Fitting a nanobody to a bacterial DUF6881 domain

The chemical problem at this site is to cover exposed hydrophobic side chains, on strands and a neighboring helix, while accommodating the charged residues around them. The target is a bacterial DUF6881 domain-containing protein, and the sequence may be just one domain of it.

Target: MKYLKVKWIHSLDSEPVFIYSEIDENSLEIRKVEIYLDGRIGYASKSEVSGGSNLSIEPLPSMKEISNDSQFEPIEISCAEFEGIWSNRKL

Starting nanobody: QVQLVQSGGGLVQAGGSLRLSCAASVRTAIIVVMGWYRQAPGKQRELVADINKNGLTDYADSGKGRFTISRDNAKNTVYLQMNRLKPEDTAVYYCHALRIDPEVEFAWGQGTQVTVSS

Structure prediction before any mutation:
């Protein structure tokens, strides 16, 4: 498992500003948390969806491909950091 | 790191009022959402009220019309005014905060006991 944080630089209320993903060896999303400018939180897993969030049905792009657009700042994070975000998903 | 310090709980008779306070270690203007959850013995933790940085409030049905959340950015403090308290309001009340700039941080207060006697 790999854990990814993408900061998305924009001013829109309708799109997340932070996207946290747990991805498998094939780059498929297993869990996701999306955090919006106003503090709304969406999340998704195989068993739960909330806040308009859904798991990607396609493999995620590589971090290099994500970084090609300066709006996005991807970083690999630890399992512990992801679990901290996940445990607060229902706020 | 955001630290939250709560005060204002206690014992009150049914029909009484309490005001809970939650002071933040950072300016509340940079905190996107602040609010209150509560947990009674044997129950799941539930939202009571929150307020976002734009002043938009959200209230759980159980306290709607009796509870008012407000914030004072000059004092870095959020208040929950609880009126016409009922024994069913007895719980530990937890302040929470979400900060997203520069990075995401969730913070929780230490908890404040509210006990409403009949």

All structures and verdicts here come from computed predictions of the interface, with no affinities measured. Residues are numbered sequentially along each chain, not by an antibody scheme.

In the starting model, the binder's CDR3 lies across the hydrophobic patch, with a salt bridge to target K5. CDR1 residues V32 and V33 meet target D38 and G39, while framework Y37 and W108 rest against target L91. Each trial modifies the running best, initially this design, and is compared with it.

Trial 1. I100->V + V104->Y is predicted to be strongly deleterious. In the parent CDR3, I100 leans on target L37, and V104 sits among target F18, Y20, I35 and I85. The variant has no reliable binding mode. Valine shortens one hydrophobic contact while tyrosine may crowd the other, and either could be responsible.

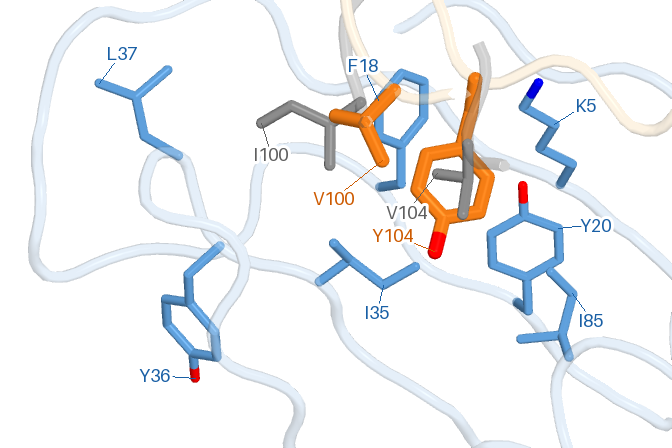
V104->Y and I100->V near target F18, Y20, I35, L37 and I85, with old side chains gray, new ones orange and target residues blue. These views use one predicted model apiece and draw its polar contacts as dashes; a bond that most other predictions lack is treated as absent in the text.

Trial 2. With L98->F + P102->A, the modelled interface deteriorates sharply. Binder L98 lies against target G39, where the lack of a side chain allows a close approach, and P102 only grazes target K7 and F18. The variant cannot be placed with confidence. A rigid ring may fit poorly at 98, or losing proline may loosen CDR3.

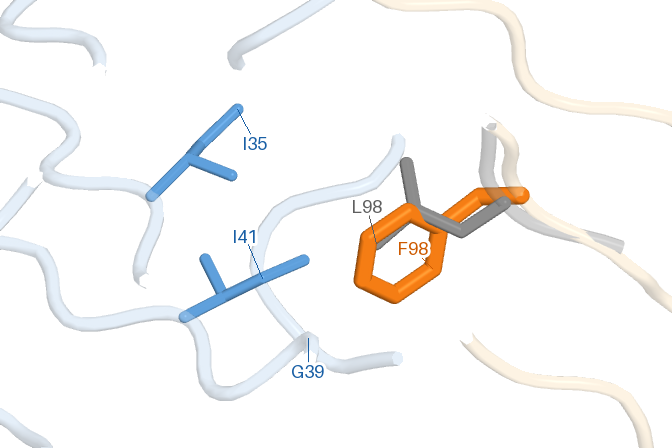
L98->F beside target I35, G39 and I41.

Trial 3. V33->Y + E103->Y + V104->P is computed to be very unfavorable. No dependable complex emerges. The replacements put a large ring where V33 meets target G39, remove the carboxylate that pairs with target K5, and constrain the backbone where V104 enters the hydrophobic patch. Their effects cannot be separated.

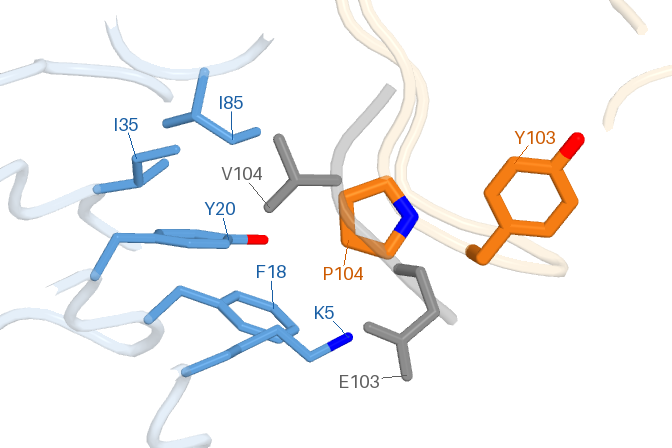
V104->P and E103->Y, overlaid on the earlier design's pose, with target K5, F18, Y20 and I85.

Trial 4. I100->T + F106->I is predicted to be highly deleterious. The binder's F106 ring spans target I41, I85, N88 and L91, a breadth that isoleucine probably cannot cover. Threonine also offers target L37 a smaller, more polar partner than I100 does. The docking becomes too uncertain to show new contacts.

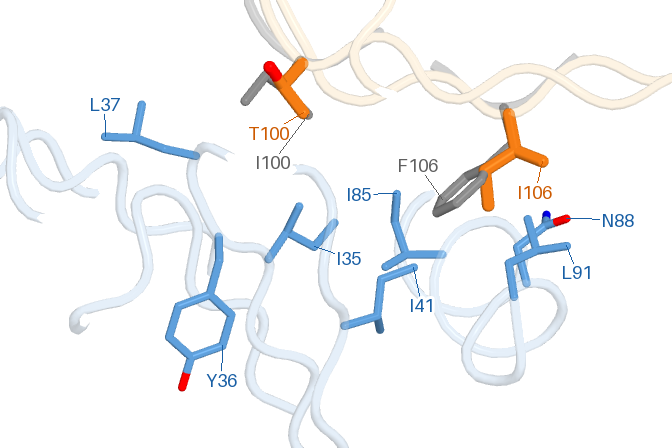
F106->I and I100->T, superposed on the earlier design's pose, near target L37, I41, I85, N88 and L91.

Trial 5. For N52->K + L56->E + E103->D, the modelled interface improves. In CDR2, N52 hardly reaches target D38, whereas the longer, positive K52 forms a salt bridge with it. Neither leucine nor glutamate at 56 holds a consistent contact here. D103 keeps the salt bridge to target K5 with a shorter side chain. Binder F106 gains target I35, while V33 loses target G39. The new charge pair is a plausible cause, though it is not tested alone. All three replacements enter the running best.

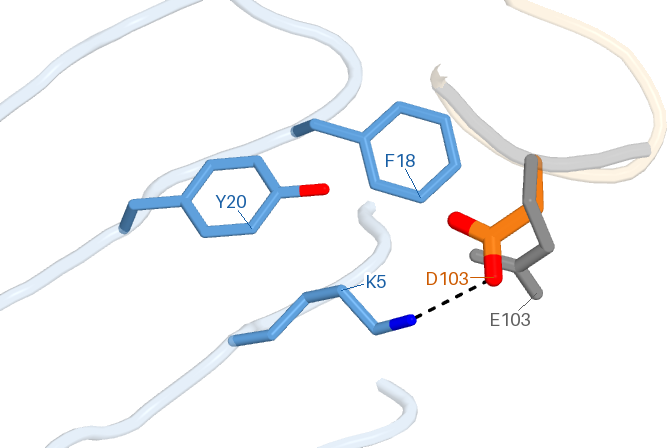
E103->D with target K5, F18 and Y20.

Trial 6. L98->I + I100->E is computed to be strongly unfavorable. The model no longer settles on an arrangement. Isoleucine moves the side-chain branch at the position facing target G39, while glutamate replaces a hydrophobic partner for target L37 with a charge. That charge, also near the acidic target D38, looks like the harsher change.

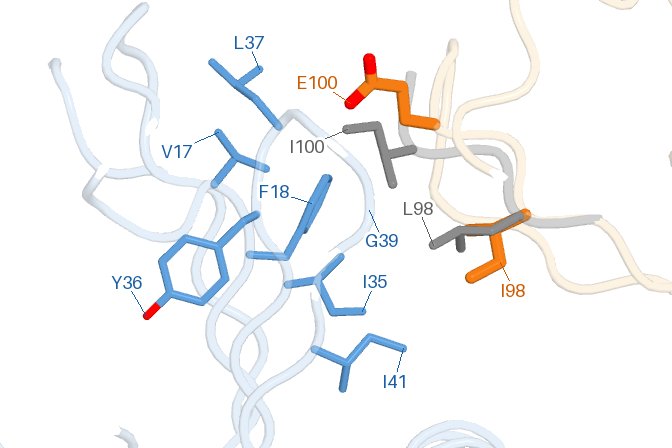
I100->E and L98->I, placed on the earlier design's pose, near target L37, G39 and I41.

Trial 7. K52->Y + L98->I is predicted to be beneficial. Position 52 gives up its salt bridge to target D38 and instead lies against target R40, whose long, flat-ended side chain suits an aromatic ring. Position 98 switches from target G39 to L91. Binder V33 regains target G39, and framework Y37 hydrogen-bonds to the backbone of target K90. In exchange, binder P102 loses a backbone hydrogen bond to target K7, and F106 leaves target I35. Both replacements join the running best. Since I98 is acceptable here, I100->E is the likelier culprit in trial 6.

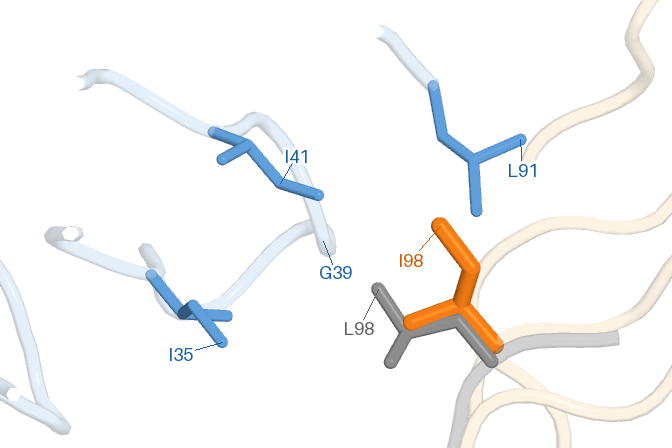
L98->I among target I35, G39, I41 and L91.

Trial 8. V32->I + V33->I + I98->L is computed to be unfavorable. The larger CDR1 side chains find no new partners: I32 keeps target D38 but loses G39, and I33 stays on G39. L98 returns from target L91 to G39. Binder F106 recovers target I35, but H96 loses target L91 and Y37 loses its bond to target K90. This suggests that the grip on K90 and L91 is worth more than the I35 contact.

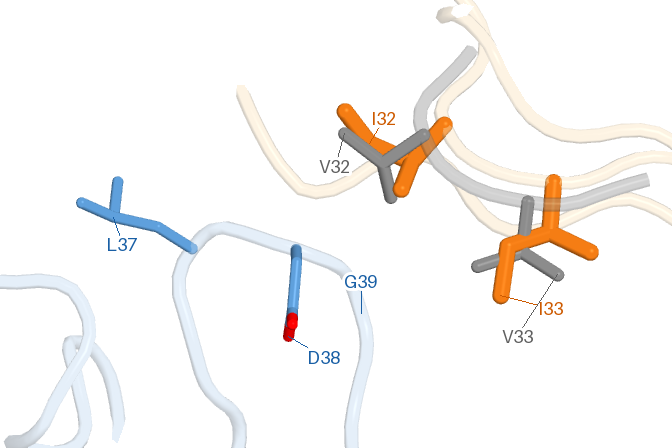
V32->I and V33->I facing target L37, D38 and G39.

Trial 9. Under I100->P + F106->L, the modelled interface deteriorates severely. No trustworthy pose remains. Proline restricts the loop where I100 covers target L37, and leucine lacks the broad face that F106 presents to target I41, I85, N88 and L91. Staying nonpolar is apparently not enough for at least one of these positions.

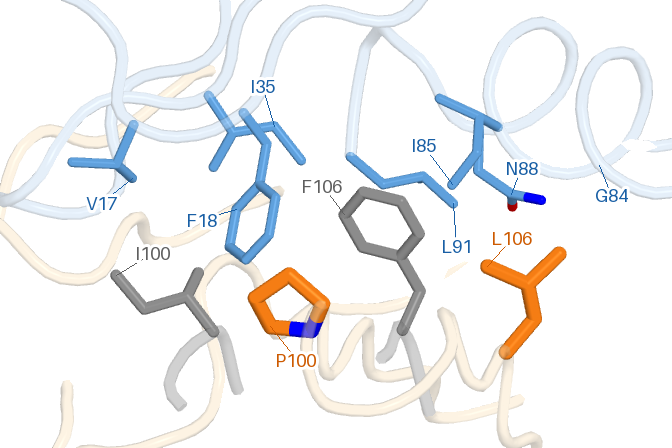
F106->L and I100->P with target F18, I35, I85, N88 and L91.

Trial 10. V32->I + I98->T is predicted to be strongly deleterious. Binder I32 retains target G39 but drops D38, and the smaller, polar T98 only brushes target L91. V33 loses target G39 and Y37 loses its bond to target K90, although the P102 backbone bond to target K7 returns. Threonine branches like isoleucine, so hydrophobic reach may matter at 98 as well as shape.

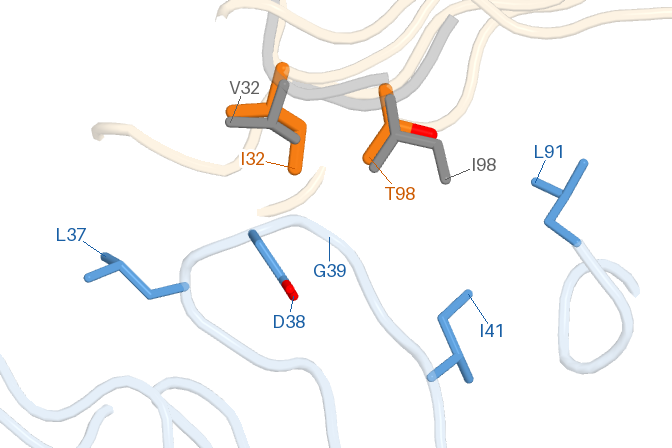
V32->I and I98->T near target D38, G39 and L91.

Trial 11. I98->R + P102->V + V104->I is computed to be very unfavorable. The variant finds no well-defined position on the target. Arginine brings a charge where I98 meets target L91, valine frees the backbone at 102, and isoleucine adds a carbon against target F18, Y20, I35 and I85. With such company, the modest change at 104 cannot be judged.

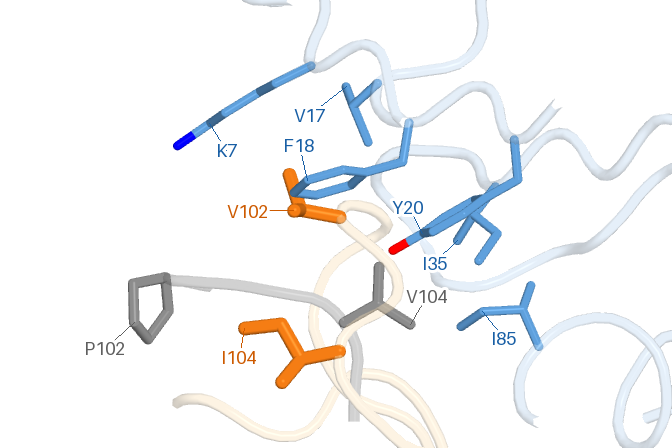
V104->I and P102->V, overlaid on the earlier design's pose, with target K7, F18, Y20 and I85.

Trial 12. The modelled interface deteriorates drastically with I98->L + V104->G + F106->N. Glycine removes the side chain that meets target F18, Y20, I35 and I85, and asparagine puts a small amide in place of the ring against target I41, I85 and L91. The reversion at 98 may also cost its L91 contact. Losing so much nonpolar surface plausibly explains why no credible complex is found.

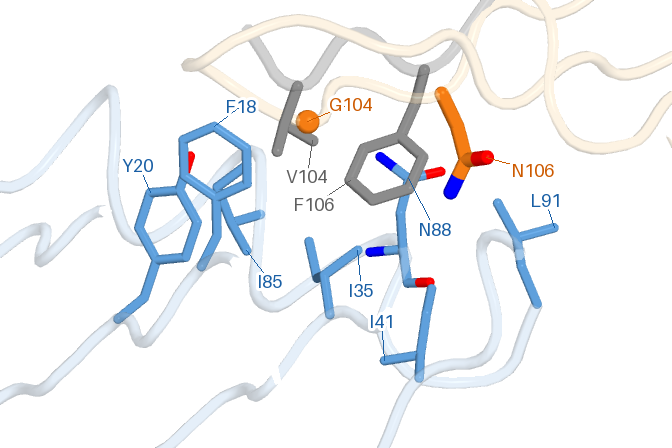
F106->N and V104->G, superposed on the earlier design's pose, near target F18, Y20, I41, I85 and L91.

Trial 13. V32->I + Y52->K is predicted to be deleterious. Binder I32 touches target D38 and G39 just as valine does. K52 abandons target R40 and only skims D38, without rebuilding the earlier salt bridge. V33 loses target G39, while the P102 backbone bond to target K7 reappears. Lysine's charge pairing seems to depend on context, though V32->I, present in every variant here that enlarges CDR1 with isoleucine, may share the blame.

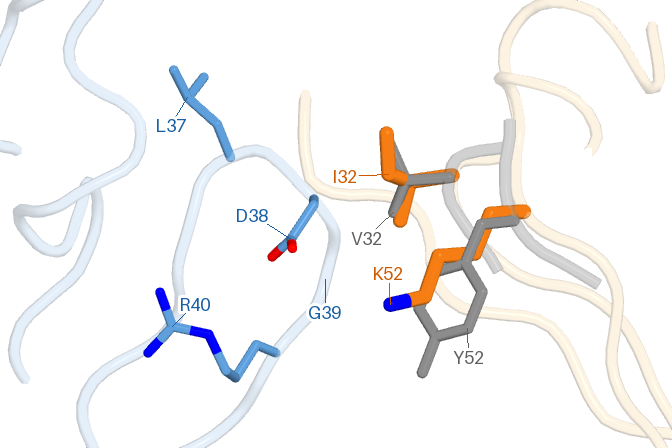
V32->I and Y52->K beside target D38, G39 and R40.

Trial 14. I98->F + I100->L is computed to be strongly unfavorable. The parent's isoleucines contact target L91 and L37, respectively, and the variant's placement is unreliable. Both new residues are hydrophobic, but neither branches at the beta carbon, so the cause may be side-chain fit or altered CDR3 backbone preferences.

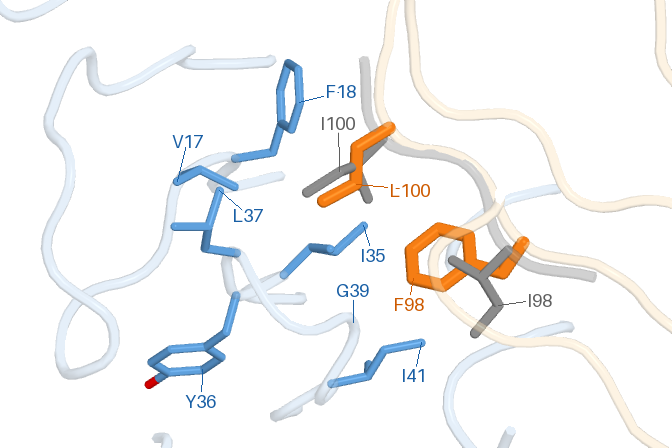
I100->L and I98->F with target I35, L37, G39 and I41.

Trial 15. Y52->W + I98->E + I100->F is predicted to be highly deleterious. Larger rings replace the partners of target R40 and L37, and a carboxylate replaces the isoleucine against target L91. That charge is an obvious suspect, but the pose is too uncertain to say whether either ring would fit.

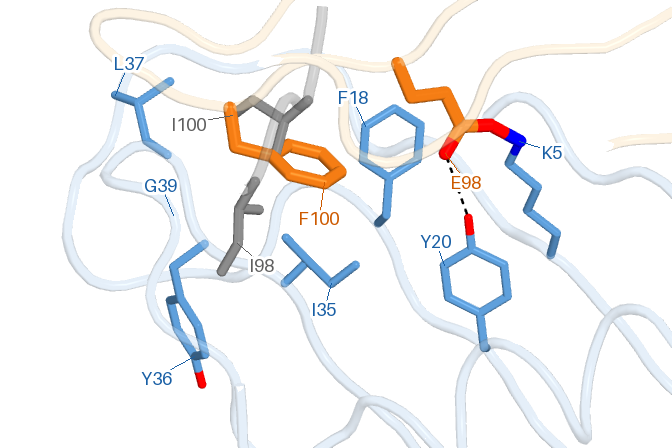
I100->F and I98->E near target F18, I35, L37 and G39.

Trial 16. With V104->Y + F106->W, the modelled interface deteriorates greatly. The binder shifts on the target. Y104 keeps target F18, I35 and I85 but loses Y20, while W106 keeps target N88 and L91 but loses I41 and I85. The contacts of binder V33 with target G39, Y37 with K90 and H96 with L91 also disappear. The extra bulk probably keeps CDR3 from seating as before.

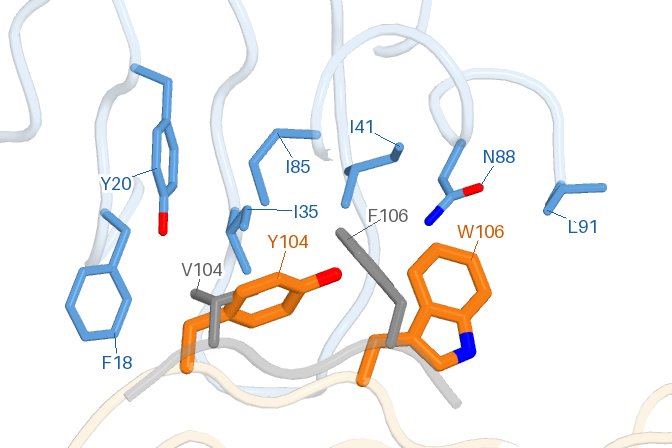
F106->W and V104->Y against target F18, Y20, I41, I85, N88 and L91.

The best design overall comes from trial 7 and carries N52->Y + L56->E + L98->I + E103->D relative to the start. Its interface is confidently modelled and predicted to be far better than the original. In this model, binder E56 also forms a salt bridge with target R40.

Final nanobody: QVQLVQSGGGLVQAGGSLRLSCAASVRTAIIVVMGWYRQAPGKQRELVADIYKNGETDYADSGKGRFTISRDNAKNTVYLQMNRLKPEDTAVYYCHAIRIDPDVEFAWGQGTQVTVSS

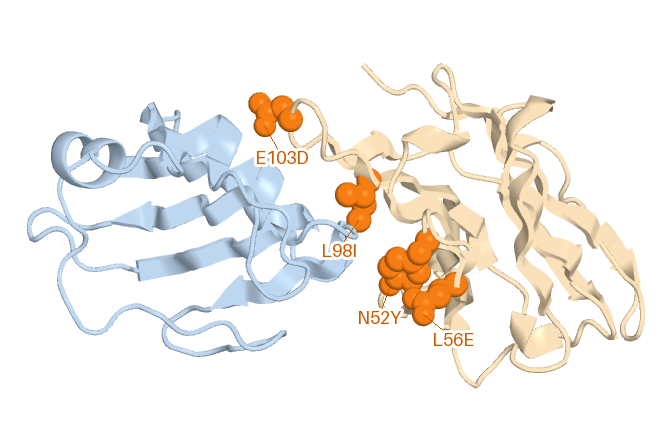
The whole final complex, with the target pale blue, the binder pale orange and side chains that differ from the start as orange spheres.

The predictions favor a closely fitted hydrophobic CDR3: compact V104 against target F18, Y20, I35 and I85, aromatic F106 across target I41, I85, N88 and L91, and I100 on target L37. Binder I98, H96, Y37 and W108 gather around target L91, with Y37 and W108 hydrogen-bonding to the target's K90 backbone and N88, respectively. At the rim, the favored design has an acid at 103 for target K5, tyrosine at 52 and glutamate at 56 for target R40, and small valines at 32 and 33 near target D38 and G39.

The predictions argue against enlarging those CDR1 valines, putting polar or charged groups at 98 or 100, and resizing 104 or 106. Every variant touching 100, 104 or 106 fares far worse, even with conservative substitutions. Because the replacements always come in groups, these preferences are inferences about combinations, and no position is tested alone.